The target was a putative Xre family DNA-binding protein from Gammaproteobacteria. The site we will look at was a largely helical surface, mixing charged side chains with small nonpolar patches.

Here is the target: MKTTAFGRYLRKLRIDKGMILKDLADALGVSSAYLSALELGKKNISDEVVNQIIGLYGLNANEANELRDAATVSQPVVKFDLKNANSQERELVAVFARKYQEMSPEKKEKLMDFLEG

And here is the starting binder, a nanobody of 125 residues: QVQLVESGGGLVQTGGSLRLSCAASGRTRSIRIMGWFRQAPGKEREFVSSINRSGGKTFYANSVKGRFTISRDNAKNTVYLQMNSLKAEDTAVYYCAAAPYYLSYGTNLYLYEYWGQGTQVTVSS

The two are predicted to dock like this:
Amino acid sequence: MKTTAFGRYLRKLRIDKGMILKDLADALGVSSAYLSALELGKKNISDEVVNQIIGLYGLNANEANELRDAATVSQPVVKFDLKNANSQERELVAVFARKYQEMSPEKKEKLMDFLEG
Amino acid sequence: QVQLVESGGGLVQTGGSLRLSCAASGRTRSIRIMGWFRQAPGKEREFVSSINRSGGKTFYANSVKGRFTISRDNAKNTVYLQMNSLKAEDTAVYYCAAAPYYLSYGTNLYLYEYWGQGTQVTVSS
Repeated sequence: MKTTAFGRYLRKLRIDKGMILKDLADALGVSSAYLSALELGKKNISDEVVNQIIGLYGLNANEANELRDAATVSQPVVKFDLKNANSQERELVAVFARKYQEMSPEKKEKLMDFLEG
Repeated sequence: QVQLVESGGGLVQTGGSLRLSCAASGRTRSIRIMGWFRQAPGKEREFVSSINRSGGKTFYANSVKGRFTISRDNAKNTVYLQMNSLKAEDTAVYYCAAAPYYLSYGTNLYLYEYWGQGTQVTVSS
């Protein structure tokens, strides 16, 4: 089972501070199993946990940005809050959610070009 | 699947300028961000600058802001780093890197999947 970018970055941080997984889990007030699940991409990585790590290790702005980017690419679930979305917007999100795995790499690249565009 | 080749390194006096190039080839449509990193002898590789695919979003390490400018030419699949007002502490091997992720900053070297071989920049008095 591969670690995520978040897991790899966090391991580097704790090794640099002389901490094993259990030490960090204890400092965050979570179980070692829960922390391992975050590192493996099995659980969503909350902003609260990220902020706790930033505070615990005294990360400067650059280091915090590195951690936030790593967390972003390591999330197993993305949620859309559609309370204020119209019917067309809700359908767009729903169709994307059903179809994205079927999209070829070429189609995904073209979509990303359009969105960044 | 992506190859990156840096060029433009060399020896330059303090206060001088160099322009580095990074030519990308292969499956370049998958690239969402490109960056420059550098590594001085005995130090860890550190972030220098990044640029997104469109070129509209750039980010710089504080140590190079105002002196270095990143740009890109998508027709040539090439990213440039214009380095002005060079200092002795800018001496390093400069690496080009690329990633398939939409990132706000691009400062995390572990997120980059493709790397060049590096080009030496030496700044002397």

All the structures and binding outcomes were computed rather than measured. Numbering runs sequentially along each chain, without an antibody scheme.

At the start, the binder's Arg27, Arg29 and Arg32 in CDR1 and Arg53 in CDR2 formed salt bridges with an acidic patch of target Glu109, Asp113 and Glu116. CDR3 lay across target residues from Asn65 to Val73 and reached Tyr9 and Lys12. Each variant was made from the best design so far, which I will call the reference, and compared with it.

## Variant 1: positions 27 and 102

With lysine in place of Arg27 and arginine in place of Tyr102, the binder was predicted to rank alongside the reference. Lys27 did not keep the salt bridge to target Glu109, and position 102 went from grazing target Glu116 to grazing Val73. The pose shifted, trading some CDR3 hydrogen bonds for others, so gains may have offset losses. Neither replacement was kept.

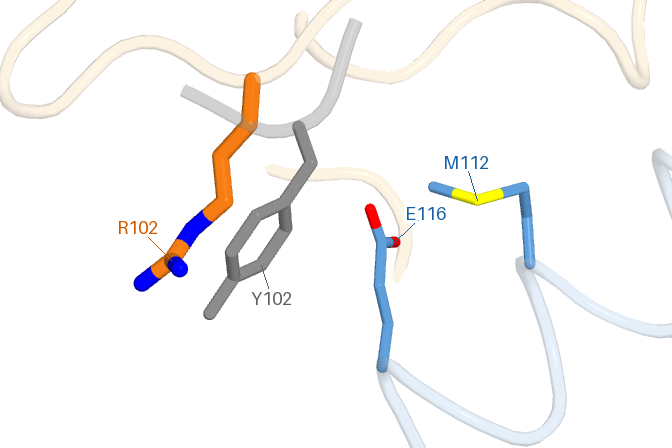
Arginine (orange) in place of Tyr102 (gray), with target Met112 and Glu116 (blue). Here and below, any dashes link polar atoms that lie close in one sampled model; the text counts only contacts that most of the models share.

## Variant 2: position 103

The binder bearing methionine in place of Leu103 was expected to engage the target about as tightly as the reference did. Leucine had rested against target Asp69, whereas the more flexible methionine only brushed it, and binder Arg53 gained contact with target Asp113. The looser fit apparently cost little, and leucine stayed.

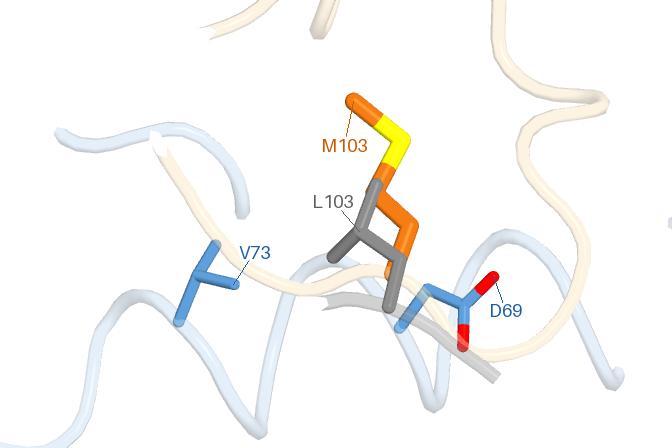
Methionine in place of Leu103, with target Asp69 and Val73.

## Variant 3: positions 30 and 101

Next came arginine in place of Ser30 and lysine in place of Tyr101, a pair predicted to destabilize binding. Ser30 had scarcely reached target Glu109, while Tyr101 had leaned on Val73. The variant had no reliable pose and was dropped. A charge may suit that nonpolar spot less well than a ring, but we cannot separate the two replacements.

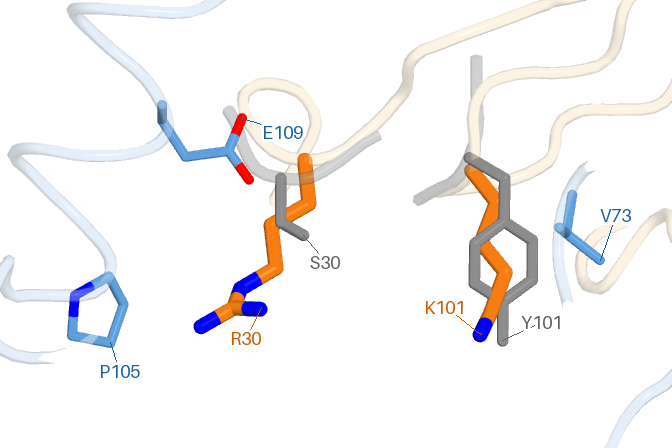
Arginine in place of Ser30 and lysine in place of Tyr101, with target Val73, Pro105 and Glu109.

## Variant 4: position 103

With tyrosine in place of Leu103, the binder ranked level with the reference in the prediction. The larger side chain met target Val73 instead of Asp69. As the pose moved, binder Tyr105 left target Asn65 and Asp69, and binder Gly106 lost its backbone hydrogen bond to Asp69. The exchange was not carried forward.

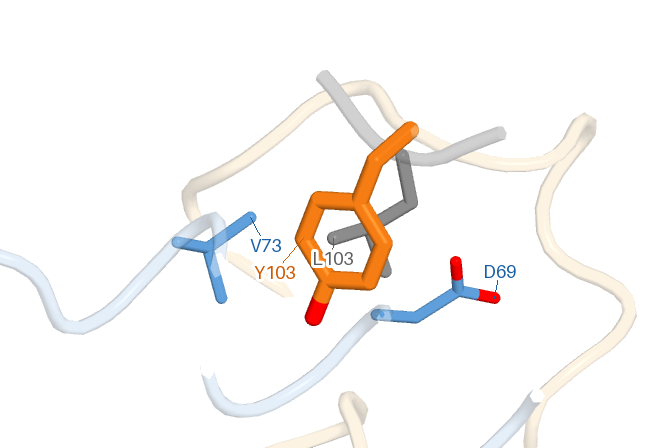
Tyrosine in place of Leu103, with target Asp69 and Val73.

## Variant 5: positions 108 and 109

The binder bearing serine in place of Asn108 and arginine in place of Leu109 was predicted to engage the target far more tightly than the reference did. Asn108 had sat against target Tyr9 and Glu66, hydrogen bonding to the latter's backbone. The smaller serine touched both, reached Glu63, and hydrogen bonded to Tyr9. Leu109 had lacked a steady partner, but arginine formed a salt bridge with target Asp16.

The binder also repositioned. Its Ser104 and Gly106 gained hydrogen bonds to target Asp69 and Glu66 respectively, its Tyr101 moved from target Val73 to Ala5, and its Arg27 and Arg29 lost their salt bridges. The new charge pair plausibly helped, though the credit belongs to the replacements jointly. This became the reference.

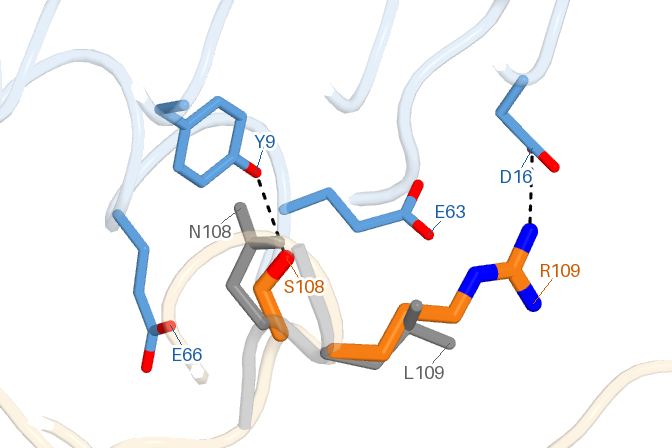
Serine in place of Asn108 and arginine in place of Leu109, with target Tyr9, Asp16, Glu63 and Glu66, the old binder laid onto the new pose.

## Variant 6: position 54

For tyrosine in place of Ser54, the computed verdict was weaker binding. This CDR2 serine had just skimmed target Gly117. Tyrosine lay against target Asp113, Glu116 and Gly117 and hydrogen bonded to Asp113, but binder Leu111 lost its hold on target Tyr9 and Glu66. Bulk at one edge may have disturbed the fit elsewhere. Serine was retained.

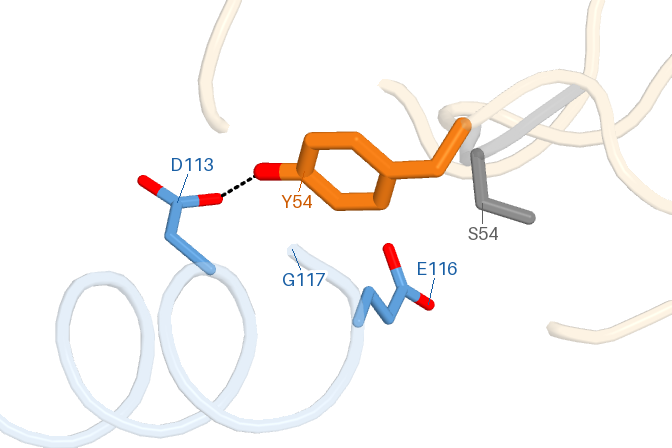
Tyrosine in place of Ser54, with target Asp113, Glu116 and Gly117, the old binder laid onto the new pose.

## Variant 7: position 107

With glutamate in place of Thr107, the binder was expected to rank beside the reference. Packing against target Asn62 became a hydrogen bond, and the backbone hydrogen bond to target Glu66 survived. However, binder Gly106 lost its own bond to Glu66, and binder Ser108 its packing against target Tyr9. It looked like an even trade, and threonine stayed.

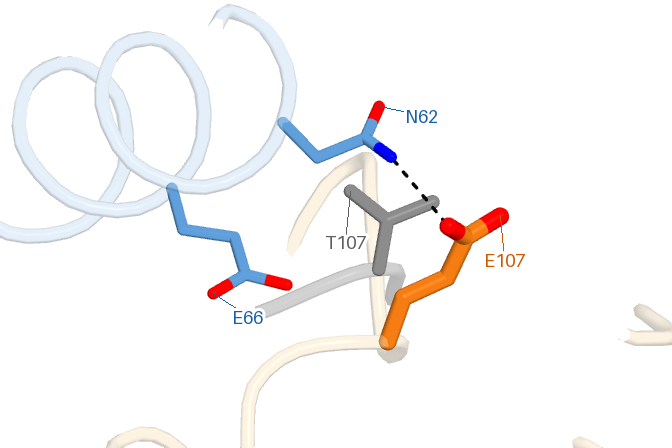
Glutamate in place of Thr107, with target Asn62 and Glu66.

## Variant 8: positions 102 and 113

The binder bearing serine in place of Tyr102 and aspartate in place of Glu113 was modelled as engaging the target more tightly than the reference did. Before and after, position 102 only grazed target Glu116, and the acid at 113 formed salt bridges with target Arg8 and Lys12. Binder Tyr101 regained target Val73 and binder Ser108 gained a hydrogen bond to target Glu66, while other CDR3 contacts lapsed.

These contacts do not clearly explain the gain, though smaller side chains may have let the loop settle. Both replacements entered the reference, so each chain now had an Asp113.

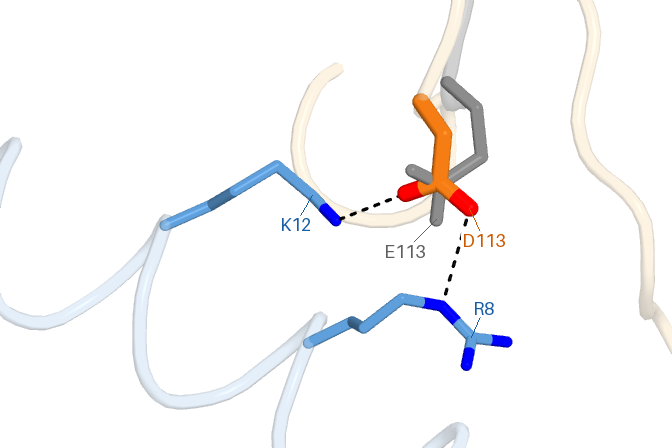
Aspartate in place of binder Glu113, with target Arg8 and Lys12.

## Variant 9: positions 32 and 113

Glutamine in place of Arg32, together with glycine in place of binder Asp113, was predicted to be strongly destabilizing for binding. Arg32 had rested on target Met112 and paired with target Asp113 and Glu116, while the binder's aspartate had paired with target Arg8 and Lys12. No dependable pose emerged. Removing complementary charges at two separate patches probably explains this, though each one's share is unknown. The reference stood.

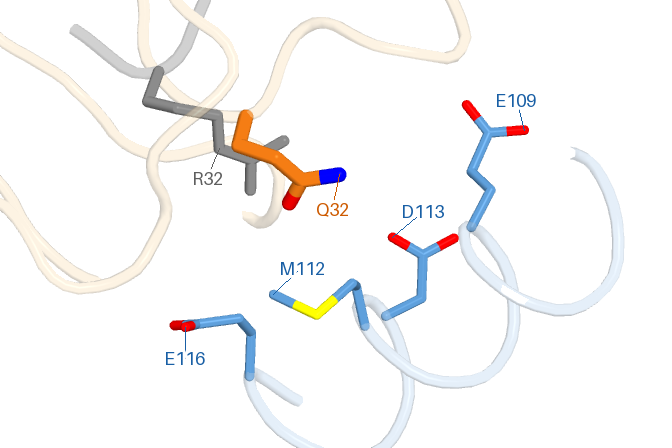
Glutamine in place of Arg32, with target Glu109, Met112, Asp113 and Glu116.

## Variant 10: positions 29 and 110

With tyrosine in place of Arg29 and aspartate in place of Tyr110, the binder was predicted to rank far below the reference. In that reference, Arg29 formed a salt bridge with target Glu109. Tyr110 lay across target Tyr9, Lys12, Leu13 and Asp16, with a backbone hydrogen bond to Lys12 and a hydrogen bond to Asp16.

The variant could not be placed with confidence and was discarded. Aspartate would lack the ring's broad surface and might repel Asp16, but losing the arginine could also have mattered.

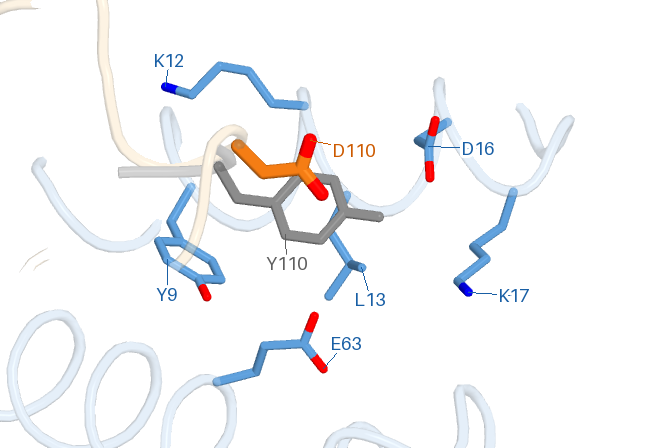
Aspartate in place of Tyr110, with target Tyr9, Lys12, Leu13 and Asp16, the variant laid onto the earlier pose.

## Variant 11: positions 112 and 113

The binder bearing isoleucine in place of Tyr112 and serine in place of its Asp113 was expected to engage the target far less tightly than the reference did. Position 112 went from a glancing contact with target Lys12 to a backbone hydrogen bond, while binder Tyr110 lost its own backbone bond to that lysine. Neutral serine gave up the salt bridges to target Arg8 and Lys12. That was a plausible cost, although removing the tyrosine may have hurt too. Neither replacement was kept.

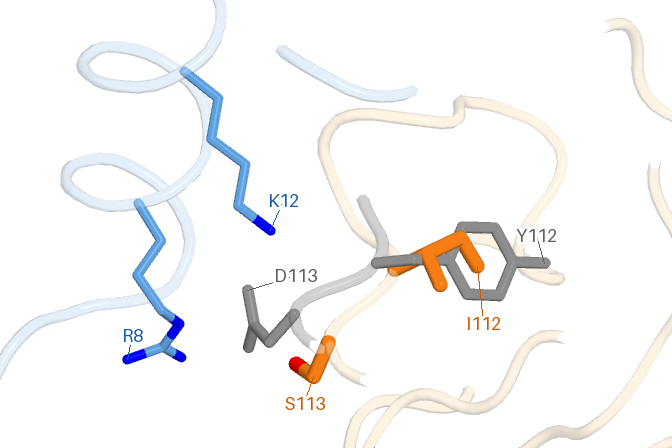
Isoleucine in place of Tyr112 and serine in place of binder Asp113, with target Arg8 and Lys12.

## Variant 12: position 103

Isoleucine in place of Leu103 was computed to be neutral for binding. It kept leucine's contacts with target Asp69 and Val73 and added Ala70, while binder Tyr101 came away from Val73. The two similar nonpolar side chains seemed interchangeable here, and leucine remained.

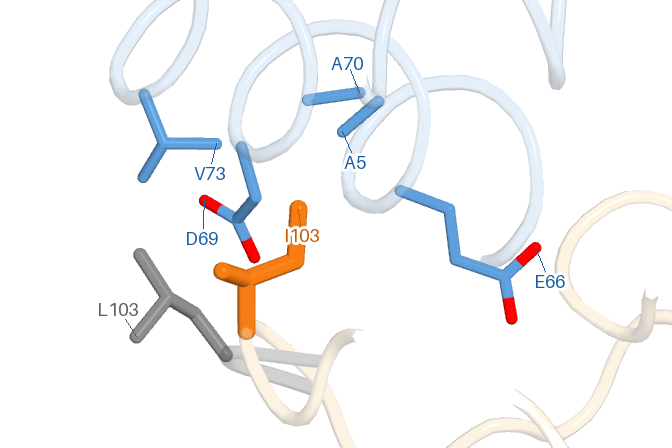
Isoleucine in place of Leu103, with target Asp69, Ala70 and Val73.

## Variant 13: position 111

With arginine in place of Leu111, the binder was predicted to rank above the reference. Leucine had touched target Tyr9, whereas arginine lay against Glu66. Binder Leu103 also reached target Thr72, and binder Ser104 settled against target Asp69. A positive charge probably suited this acidic stretch, even though it formed no salt bridge. This variant became the reference.

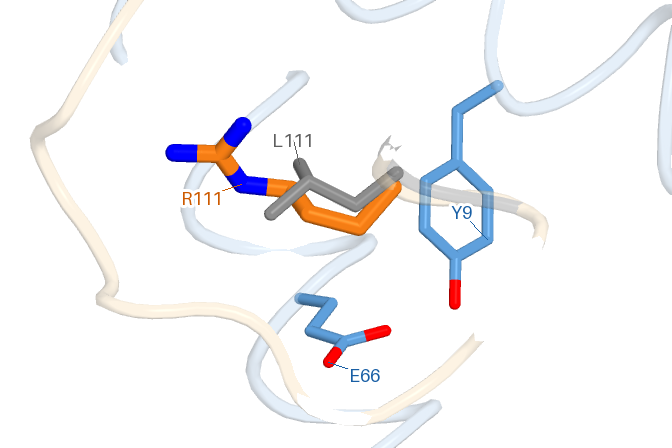
Arginine in place of Leu111, with target Tyr9 and Glu66.

## Variant 14: position 55

The binder bearing arginine in place of Gly55 was modelled as holding the target less tightly than the reference did. The CDR2 glycine had no lasting contact, while arginine reached target Gly117. CDR3 gained hydrogen bonds to target Glu66, but binder Arg32 left target Met112, and binder Leu103 left target Asp69 and Thr72. The lost packing may have outweighed the additions, and glycine stayed.

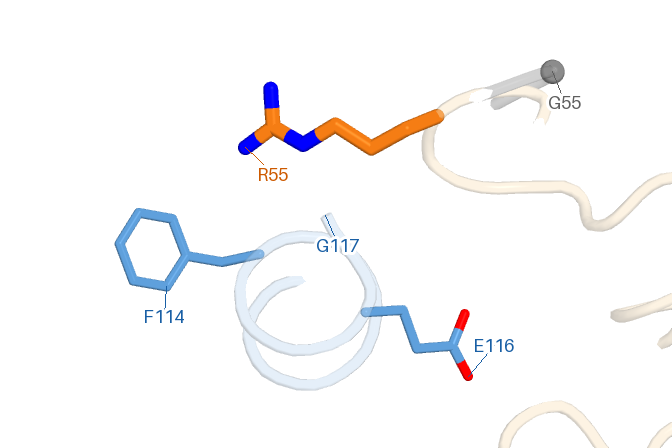
Arginine in place of Gly55, with target Phe114, Glu116 and Gly117, the old binder laid onto the new pose.

## Variant 15: position 54

For glutamine in place of Ser54, the predicted effect on binding was neutral. Serine's faint contacts with target Asp113 and Gly117 became closer packing, with nothing lost elsewhere. Flexible glutamine was perhaps easier to accommodate than tyrosine's ring had been, but it was not adopted.

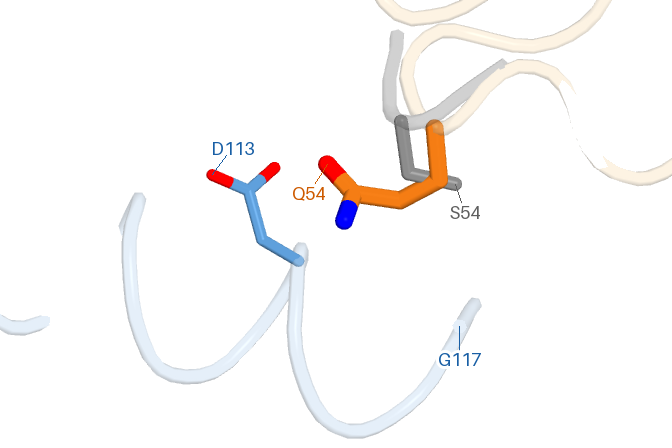
Glutamine in place of Ser54, with target Asp113 and Gly117.

## Variant 16: position 112

With serine in place of Tyr112, the binder fell far below the reference in the prediction. Tyrosine had hardly touched target Lys12, and serine made a backbone hydrogen bond to it, while binder Tyr101 lost contact with target Ala70. These small changes do not explain so large a drop. The ring may have supported the shape of CDR3, which also cautions against blaming variant 11 on lost salt bridges alone. Tyrosine was retained.

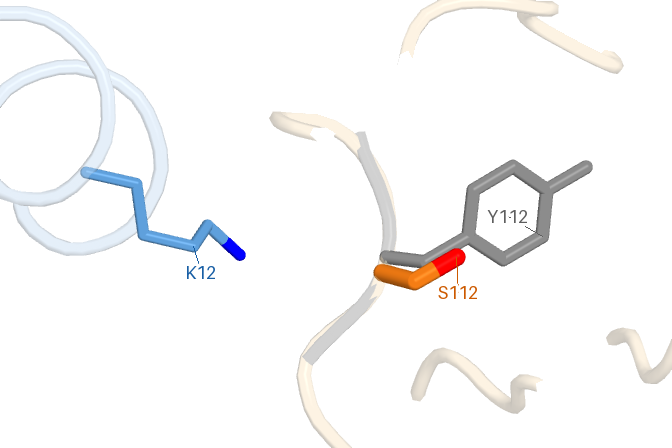
Serine in place of Tyr112, with target Lys12.

## What the predictions favored

The best design overall was variant 13, predicted to bind far better than the start. It carried serine in place of Tyr102, serine in place of Asn108, arginine in place of Leu109, arginine in place of Leu111 and aspartate in place of Glu113, all in CDR3, and its interface was modelled with confidence.

Here is its sequence: QVQLVESGGGLVQTGGSLRLSCAASGRTRSIRIMGWFRQAPGKEREFVSSINRSGGKTFYANSVKGRFTISRDNAKNTVYLQMNSLKAEDTAVYYCAAAPYSLSYGTSRYRYDYWGQGTQVTVSS

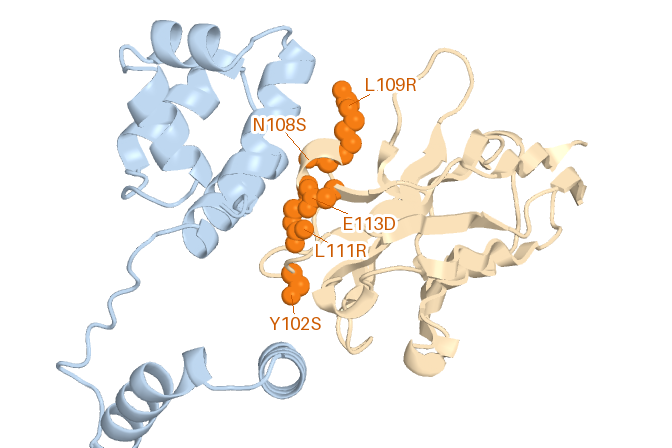
The whole final complex, with the target pale blue, the binder pale orange and the side chains that differ from the start as orange spheres.

So what did this target want? The predictions favored matching its charges patch by patch. Binder Arg29, Arg32 and Arg53 faced target Glu109, Asp113 and Glu116. Binder Arg109 met target Asp16, binder Arg111 lay against target Glu66, and the binder's Asp113 paired with target Arg8 and Lys12.

Between those charges, they favored an aromatic ring at binder position 101, over target Ala5, Ala70 and Val73, and another at 110, across target Tyr9, Lys12 and Leu13. Small polar serines at 102 and 108 supplied hydrogen bonds, the first to target Glu116 and the second to Tyr9 and Glu66. Position 103 tolerated several largely nonpolar side chains.

The predictions argued against tyrosine at 54 or arginine at 55, despite their added contacts, and against the paired replacements that stripped away salt bridges or well-packed rings. They also favored keeping binder Tyr112, however little of the target it touched.